# An antibody Fv against an NHLP leader peptide family protein

The starting design is an antibody Fv whose heavy chain (HC) makes most of the contacts, with the light chain (LC) at one edge. Its target is an NHLP leader peptide family natural product from Paenibacillus, possibly a single domain of it.

Target sequence: MITVPSDRENELREQVIEKAWADSAFRLHLLTDPKAAILKEFGIDIPAEFNLKVLEETDDTFYLVLPKKPDDKDSLTSQVCVPRW

Starting design: VH: QVQLVQSGAEVKKPGASVKVSCKASGYSFTSFDLHWVRQAPGQGLEWMGTIRPVSGRTNYAQKFQGRVSMTRDTSTSTVYMELSSLRYEDTAVYYCARLLQSYELGGIPLKPLPEDYWGQGTLVTVSS VL: QSVLTQPASVSGSPGQSITISCTGTSSNIGRYDYVSWYQQHPGKAPKLMIYEVSKRPSGVSSRFSGSKSGNTASLTISGLQAEDEADYYCFSDASNGRYVFGGGTKLTVL

Predicted starting complex, target first:
Amino acid sequence: MITVPSDRENELREQVIEKAWADSAFRLHLLTDPKAAILKEFGIDIPAEFNLKVLEETDDTFYLVLPKKPDDKDSLTSQVCVPRW
Amino acid sequence: QVQLVQSGAEVKKPGASVKVSCKASGYSFTSFDLHWVRQAPGQGLEWMGTIRPVSGRTNYAQKFQGRVSMTRDTSTSTVYMELSSLRYEDTAVYYCARLLQSYELGGIPLKPLPEDYWGQGTLVTVSS
Amino acid sequence: QSVLTQPASVSGSPGQSITISCTGTSSNIGRYDYVSWYQQHPGKAPKLMIYEVSKRPSGVSSRFSGSKSGNTASLTISGLQAEDEADYYCFSDASNGRYVFGGGTKLTVL
């Protein structure tokens, strides 16, 4: 089974990205310690069990994000995974 | 310490425009969206739209699409709501508000700041 | 013509419990768990009483509780007091970065 990111997950992603583009101090903090940066800036406490990595693309560096492989018992519906971020 | 202070009451004629300001203080202006909500006398609350100050991006209720314009000035931490082609039924108190924002990650709701802040309201009267 | 339908008025006596309903559709109330309830006294800005269906902000009495079933959200006020006399609005996510208020319910404490 494949799920797409929710509207609320997409909203968080967009808010964080736009802030990072507009505020270089926030961008540096986000790249160094993303959960602390998001907590300080937005008051959002990301659970300790989540690991969040922030990667900054450049003109010659791109990232192909491989989503978690679907469980075999979920194969009845969809074979395509969508990255969360 | 968070404050949203709005401009004063306005009296306008039908067909005119009104521009209400909302100055934010006590928080990082570009980190939170602001909403505009109006209330006609004796009537309910009506959501008009949202502006994201970091980018200026807006979302408007369909009813106001084409008549409302929301803008911001990050240098003064101020948002503006302009409503054009005013009608008598646009007579209302107009509020700006920083409403509680909810997010998710990995399909799980994140714990938000459980805080909601409203401006004092701006009465706009449309009369001939 | 609110998309979210509330009764126009409800009433109760001090000490009783009352429930205010807010009925939407599978596109708003039925789709999202982002329902809030606002209390408004005359001449005042609205005050957030419930968020995310059932959660209370700090400083809001535990007499206020919220729930949702299908396309209907409910606000329950127990131990009704005179100060609870106010207008109450539900507020919901409505897709695509848009939101909607219910039509409002006037609570009278008799």

All structures and binding effects here come from computer prediction, not from experiment. Numbering is sequential along each chain, and residues without an HC or LC prefix belong to the target.

HC CDR1 lies against K19, E41 and F42, while CDR2 presents arginines to the helical glutamates E11, E14 and E18. The long HC CDR3 covers a nonpolar patch including L12, I44, I46 and F50. The LC meets D7 and R8.

## Round 1: HC S31→I and LC Y32→H

This pair is predicted to weaken binding. HC S31 hydrogen-bonds to K19 and E41, which isoleucine's side chain cannot do, and LC Y32 hydrogen-bonds to D7. The variant cannot be placed reliably on the target, so its contacts are unknown and the starting design stays.

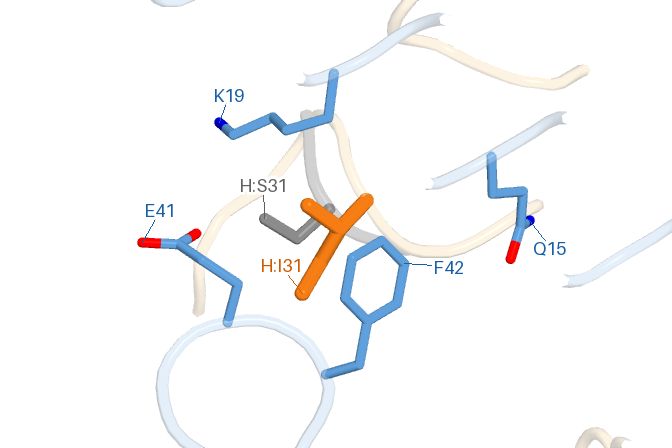
HC S31→I near Q15, K19, E41 and F42, with the old side chain gray, the new one orange and target residues blue. The close-ups each come from a single predicted structure, whose polar contacts are dashed; the discussion ignores those that don't recur across predictions.

## Round 2: HC F32→R and HC L110→F

The changes are predicted to be strongly deleterious. Originally, HC F32 rests on F42, and HC L110 on I44 and P47. Adding charge at one nonpolar contact and bulk at the other may disrupt both, but the modelled arrangement is too uncertain to tell.

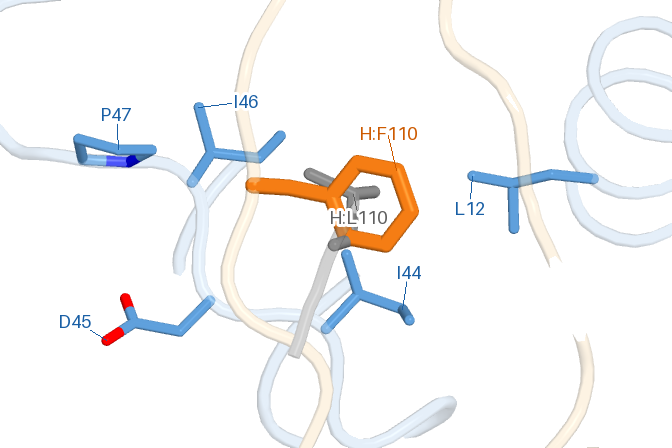
HC L110→F beside L12, I44, D45, I46 and P47.

## Round 3: HC D33→N and HC P114→N

Together these are predicted to strengthen binding, and the variant becomes the running best. HC D33 only grazes Q15, whereas asparagine hydrogen-bonds to both E11 and Q15. A neutral amide plausibly suits this acidic surface better than a carboxylate.

HC P114 has no lasting contact, but its replacement bonds to the backbone of F42 and pairs main chain to main chain with G43. Unlike proline, asparagine has a backbone NH to offer. HC L113 also pairs with G43, and HC S55 gains a hydrogen bond to E18, although HC S31 and HC R52 lose theirs to Q15. Either change could account for the gain.

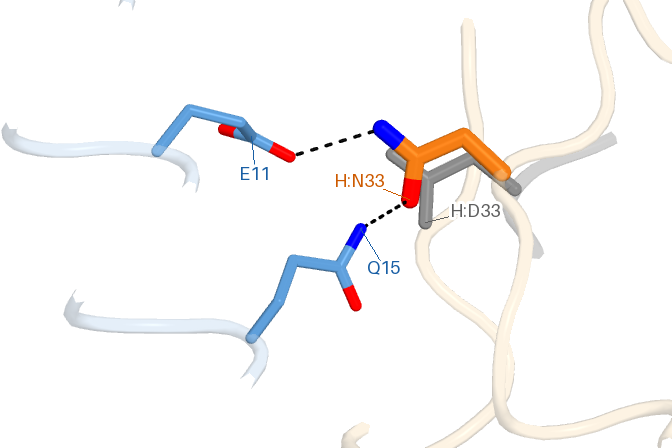
HC D33→N with E11 and Q15.

## Round 4: HC F32→H and HC S102→T

Binding is predicted to weaken. Histidine only brushes F42, where HC F32 sits firmly. HC T102 keeps serine's backbone hydrogen bond to R8 and also bonds to it through the side chain. The loss of nonpolar packing is therefore the likelier cost.

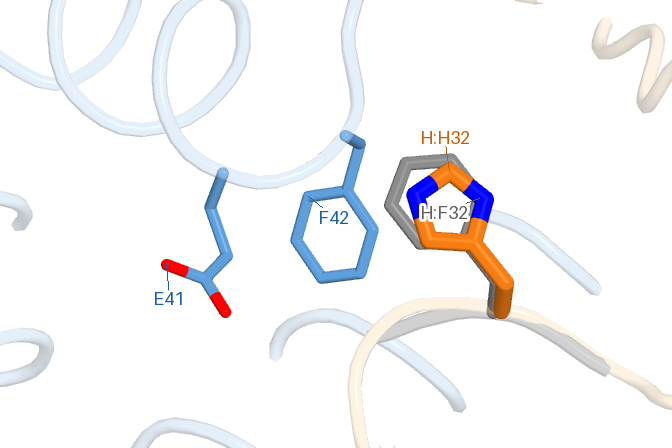
HC F32→H next to E41 and F42.

## Round 5: HC R52→Y and HC R57→A

This combination is predicted to weaken binding sharply. In the running best, HC R52 forms salt bridges with E11, E14 and E18, and HC R57 with E14. Tyrosine merely leans on E11, and alanine loses contact. The acidic helix is left without these counter-charges, a likely cause of the drop.

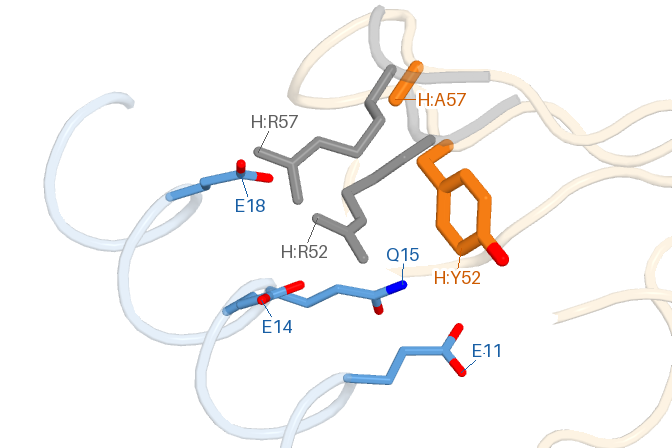
HC R52→Y and HC R57→A facing E11, E14, Q15 and E18.

## Round 6: HC S55→F and HC L105→R

The result is predicted to be markedly deleterious. HC F55 trades serine's hydrogen bond to E18 for packing against E18, W21 and A22. HC R105 abandons leucine's contacts with I46 and F50 to form a salt bridge with E9, while HC R52 loses its bridge to E11. The new contacts apparently cannot replace the old.

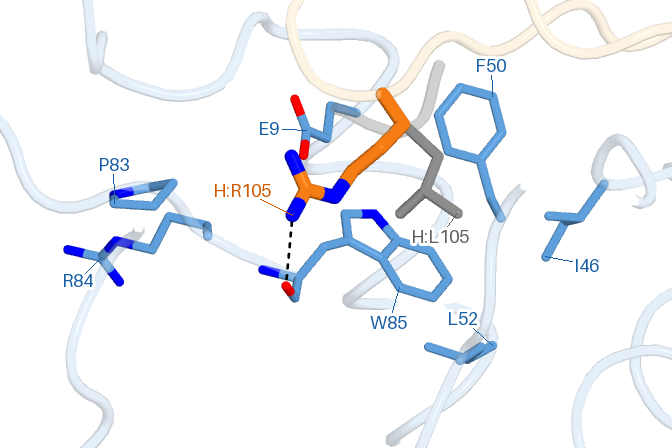
HC L105→R among E9, I46, F50 and W85.

## Round 7: HC S102→P and HC E104→A

Much weaker binding is predicted. HC P102 touches R8 but lacks serine's backbone hydrogen bond to it. HC A104 also touches R8, yet gives up glutamate's bond to S6 and its packing on E9. These polar anchors seem to matter more than a new salt bridge between LC R31 and D7.

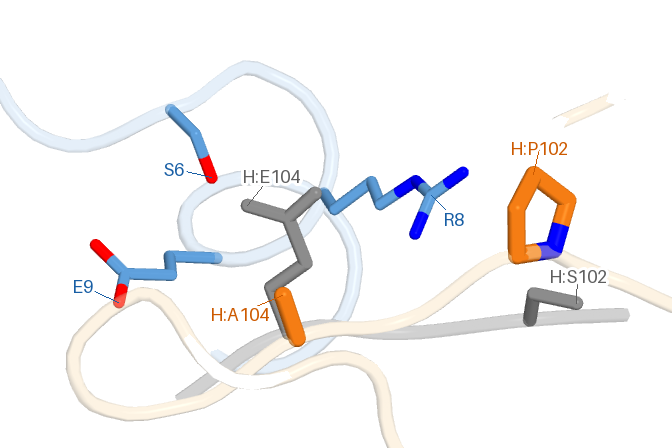
HC E104→A and HC S102→P near S6, R8 and E9.

## Round 8: HC P109→K and HC P112→V

These changes are predicted to be beneficial and are carried forward into a new running best. HC position 109 makes no persistent contact as proline or lysine, and HC position 112 only skims G43 and I44 either way. Direct contacts thus do not explain the gain.

Nearby, HC K111 now packs against D45, and HC L113 shifts from D45 to G43, while HC G107 loses a bond to E9. Removing the prolines may let the loop settle better, and lysine may suit the target's overall negative charge.

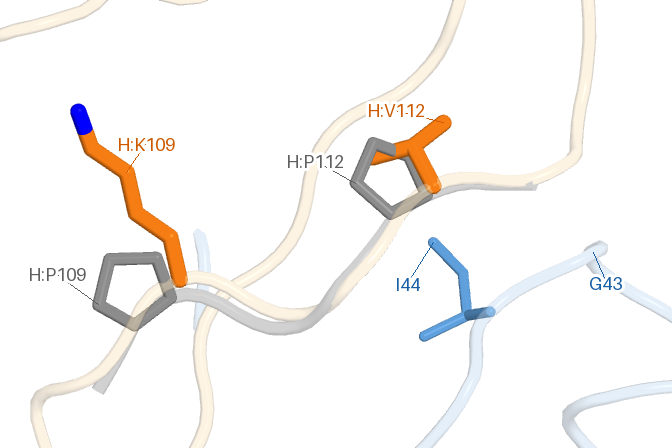
HC P112→V and HC P109→K, shown with G43 and I44.

## Round 9: HC F32→Y and LC Y34→S

The pair is predicted to be highly deleterious. HC Y32 retains the contact with F42, but the short LC S34 no longer reaches R8, against which tyrosine lies. HC S102 also loses its bond to R8. Although LC Y99 gains one, lost support around this arginine is a plausible cause.

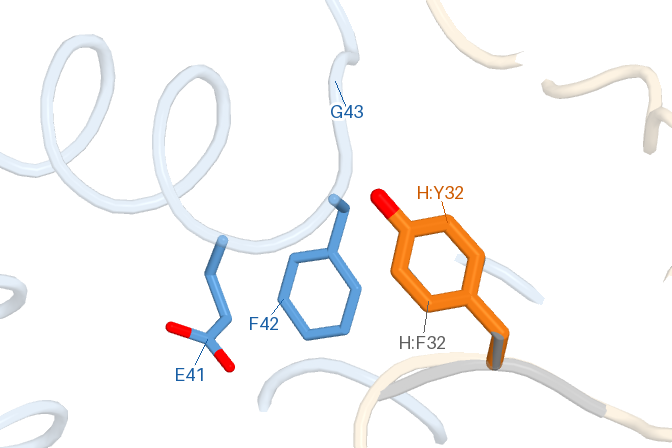
HC F32→Y beside E41, F42 and G43.

## Round 10: HC E104→A and LC D93→I

Binding is predicted to weaken greatly. HC A104 again forfeits the contacts with S6 and E9. LC I93 touches R8 but cannot reproduce aspartate's salt bridge, and the HC S102 bond to R8 disappears. Removing both carboxylates probably leaves that positive charge poorly compensated.

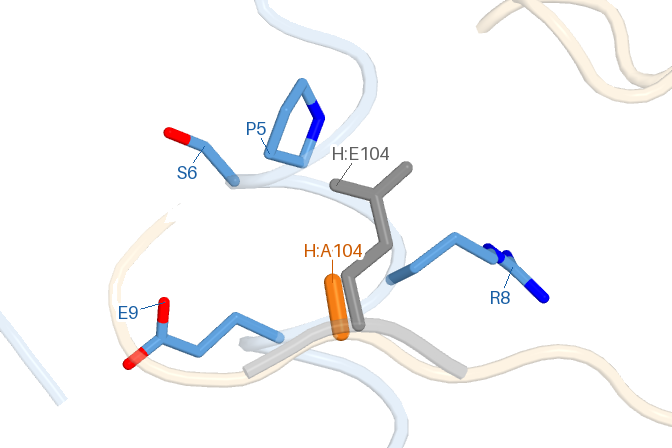
HC E104→A with P5, S6, R8 and E9.

## Round 11: HC Q101→V and LC D93→E

This variant is predicted to be deleterious. HC position 101 goes from slight contact with I44 to packing on R8. LC E93 preserves the salt bridge to R8, but its longer side chain brings negative charge close to D7. That repulsion may contribute, as may lost HC CDR3 contacts with G43 and D45.

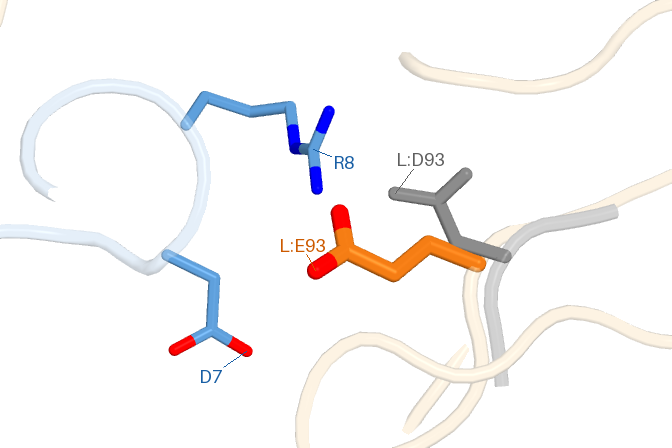
LC D93→E near D7 and R8.

## Round 12: HC T30→P and HC S55→G

Weaker binding is predicted here. Both changes remove a hydroxyl: HC T30 hydrogen-bonds to K19 and HC S55 to E18, and neither replacement does. HC S31 loses its bond to K19 as well. Small polar side chains appear well matched to these charged neighbours.

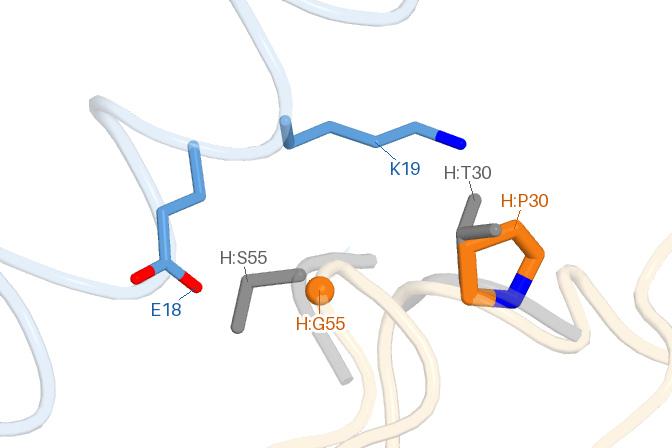
HC T30→P and HC S55→G opposite E18 and K19.

## Round 13: HC S28→R and HC L105→I

These substitutions are predicted to weaken binding substantially. HC R28 gains a salt bridge to E41 and bonds to the backbone of K40 and E41, but drops serine's bond to K19, a residue of like charge to arginine. HC I105 keeps I46 and W85 while exchanging F50 for L12. Either loss could outweigh the additions.

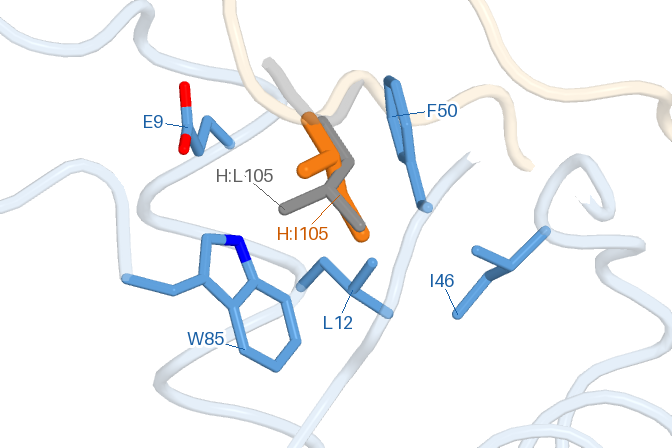
HC L105→I amid E9, L12, I46, F50 and W85.

## Round 14: HC R52→Y and LC Y34→E

The effect is predicted to be severely deleterious. Tyrosine at HC position 52 scarcely meets E11 and Q15, and arginine's salt bridges vanish. LC E34 still packs on R8 and adds a salt bridge to it, which apparently cannot make up for the loss along the acidic helix.

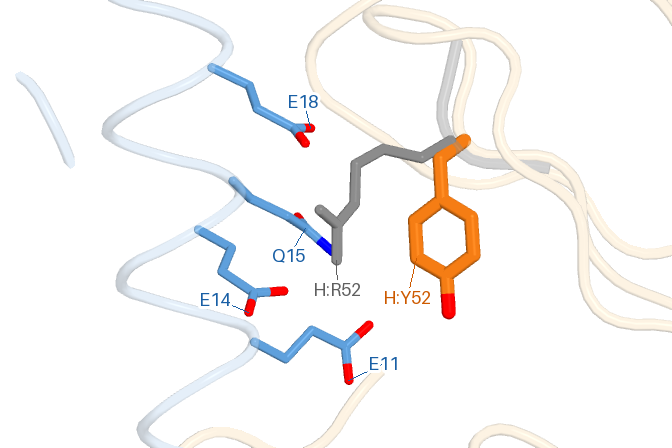
HC R52→Y facing E11, E14, Q15 and E18.

## Round 15: HC L105→P and HC K111→T

This pairing is predicted to weaken binding considerably. HC T111 keeps lysine's packing and backbone bond with D45. HC P105, however, holds only W85, releasing I46 and F50, and the flanking HC E104 and HC G106 lose bonds to S6 and E9. The contacts point to proline as the likelier cause.

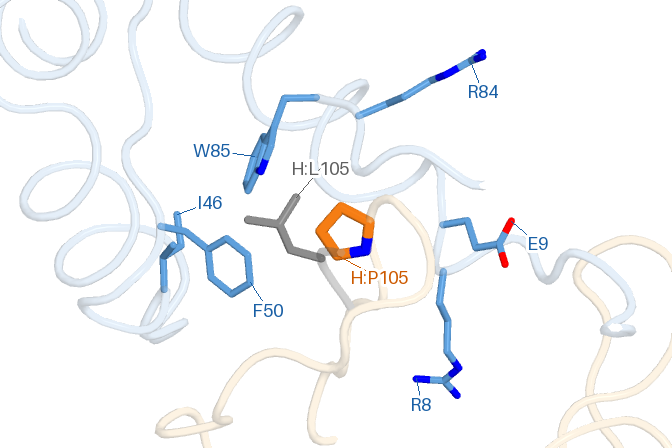
HC L105→P with R8, E9, I46, F50 and W85.

## Round 16: HC F32→L and HC Y103→F

The combination is predicted to be roughly neutral, and the running best stays. HC L32 still packs on F42, and HC F103 keeps tyrosine's contacts with E11, L12, Q15 and I44. Nonpolar packing seems to be what counts, with the first ring and the second position's hydroxyl both dispensable.

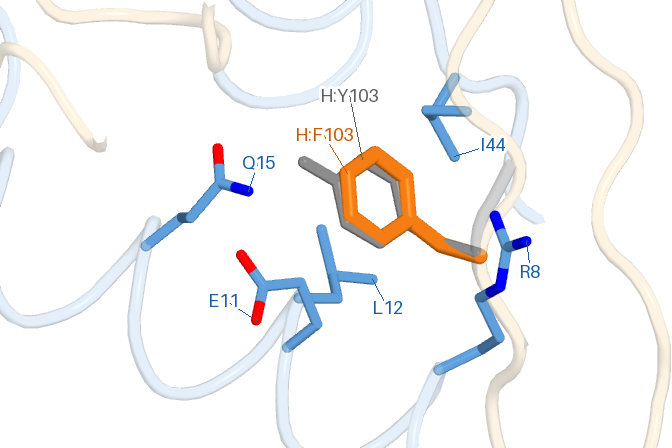
HC Y103→F among R8, E11, L12, Q15 and I44.

## Round 17: HC S55→V and HC L105→I

These changes are predicted to be deleterious. HC V55 touches E18 without serine's hydrogen bond. HC I105 contacts L12 and I46 but leaves F50 and W85. Every replacement at HC position 105 has lost F50, suggesting that leucine's shape matters as well as its hydrophobicity.

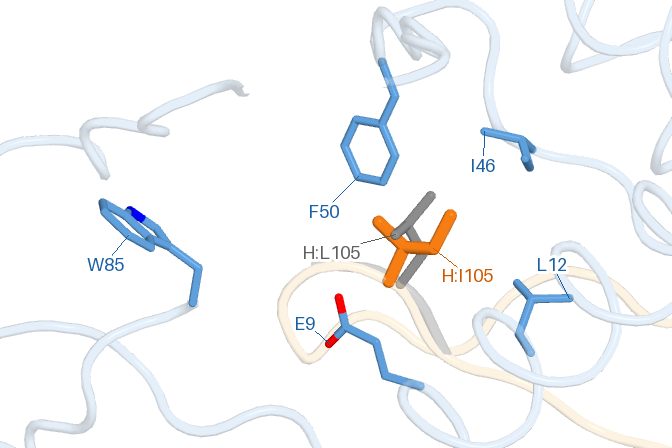
HC L105→I relative to E9, L12, I46, F50 and W85.

## Round 18: HC R57→V and LC Y34→V

Far weaker binding is predicted. HC V57 hardly reaches E18, whereas arginine bridges to both E14 and E18. LC V34 has only marginal contact with R8, and HC S102 again loses its bond there. Valine is probably too short at both sites and supplies no charge.

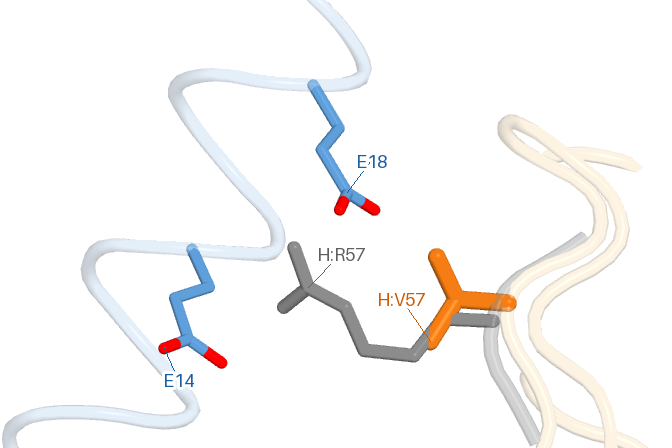
HC R57→V near E14 and E18.

## The final design

The overall best is the round 8 design, which carries HC D33→N, HC P109→K, HC P112→V and HC P114→N. It is predicted to bind much more strongly than the start, with moderate confidence in the modelled interface.

Final sequence: VH: QVQLVQSGAEVKKPGASVKVSCKASGYSFTSFNLHWVRQAPGQGLEWMGTIRPVSGRTNYAQKFQGRVSMTRDTSTSTVYMELSSLRYEDTAVYYCARLLQSYELGGIKLKVLNEDYWGQGTLVTVSS VL: QSVLTQPASVSGSPGQSITISCTGTSSNIGRYDYVSWYQQHPGKAPKLMIYEVSKRPSGVSSRFSGSKSGNTASLTISGLQAEDEADYYCFSDASNGRYVFGGGTKLTVL

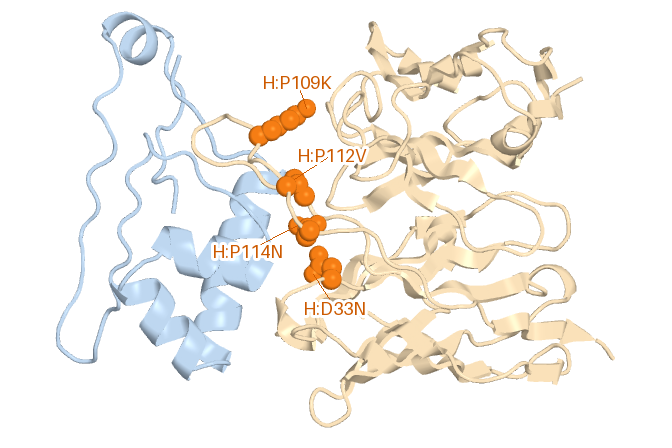
The final complex, with the target pale blue, the binder pale orange and side chains that differ from the start as orange spheres.

## What the target wants from a binder

Because changes came in pairs, preferences at single positions are inferences. Along the acidic helix, the predictions favor arginines at HC 52 and 57, neutral asparagine at HC 33 and serine at HC 55. Small hydroxyl-bearing residues at HC 28, 30 and 31 suit K19 and E41. Around R8, the favored set is HC S102, HC E104, LC Y34 and the short carboxylate of LC D93.

The nonpolar contacts call for leucine at HC 105, an aromatic ring at HC 103, and phenylalanine or leucine at HC 32. The later part of HC CDR3 fares better without prolines at 109, 112 and 114, its backbone pairing with G43 and D45.

The predictions argue against removing the CDR2 arginines, putting polar groups at HC 32, stripping partners from R8 or losing contact with F50. A new salt bridge elsewhere has not made up for such losses.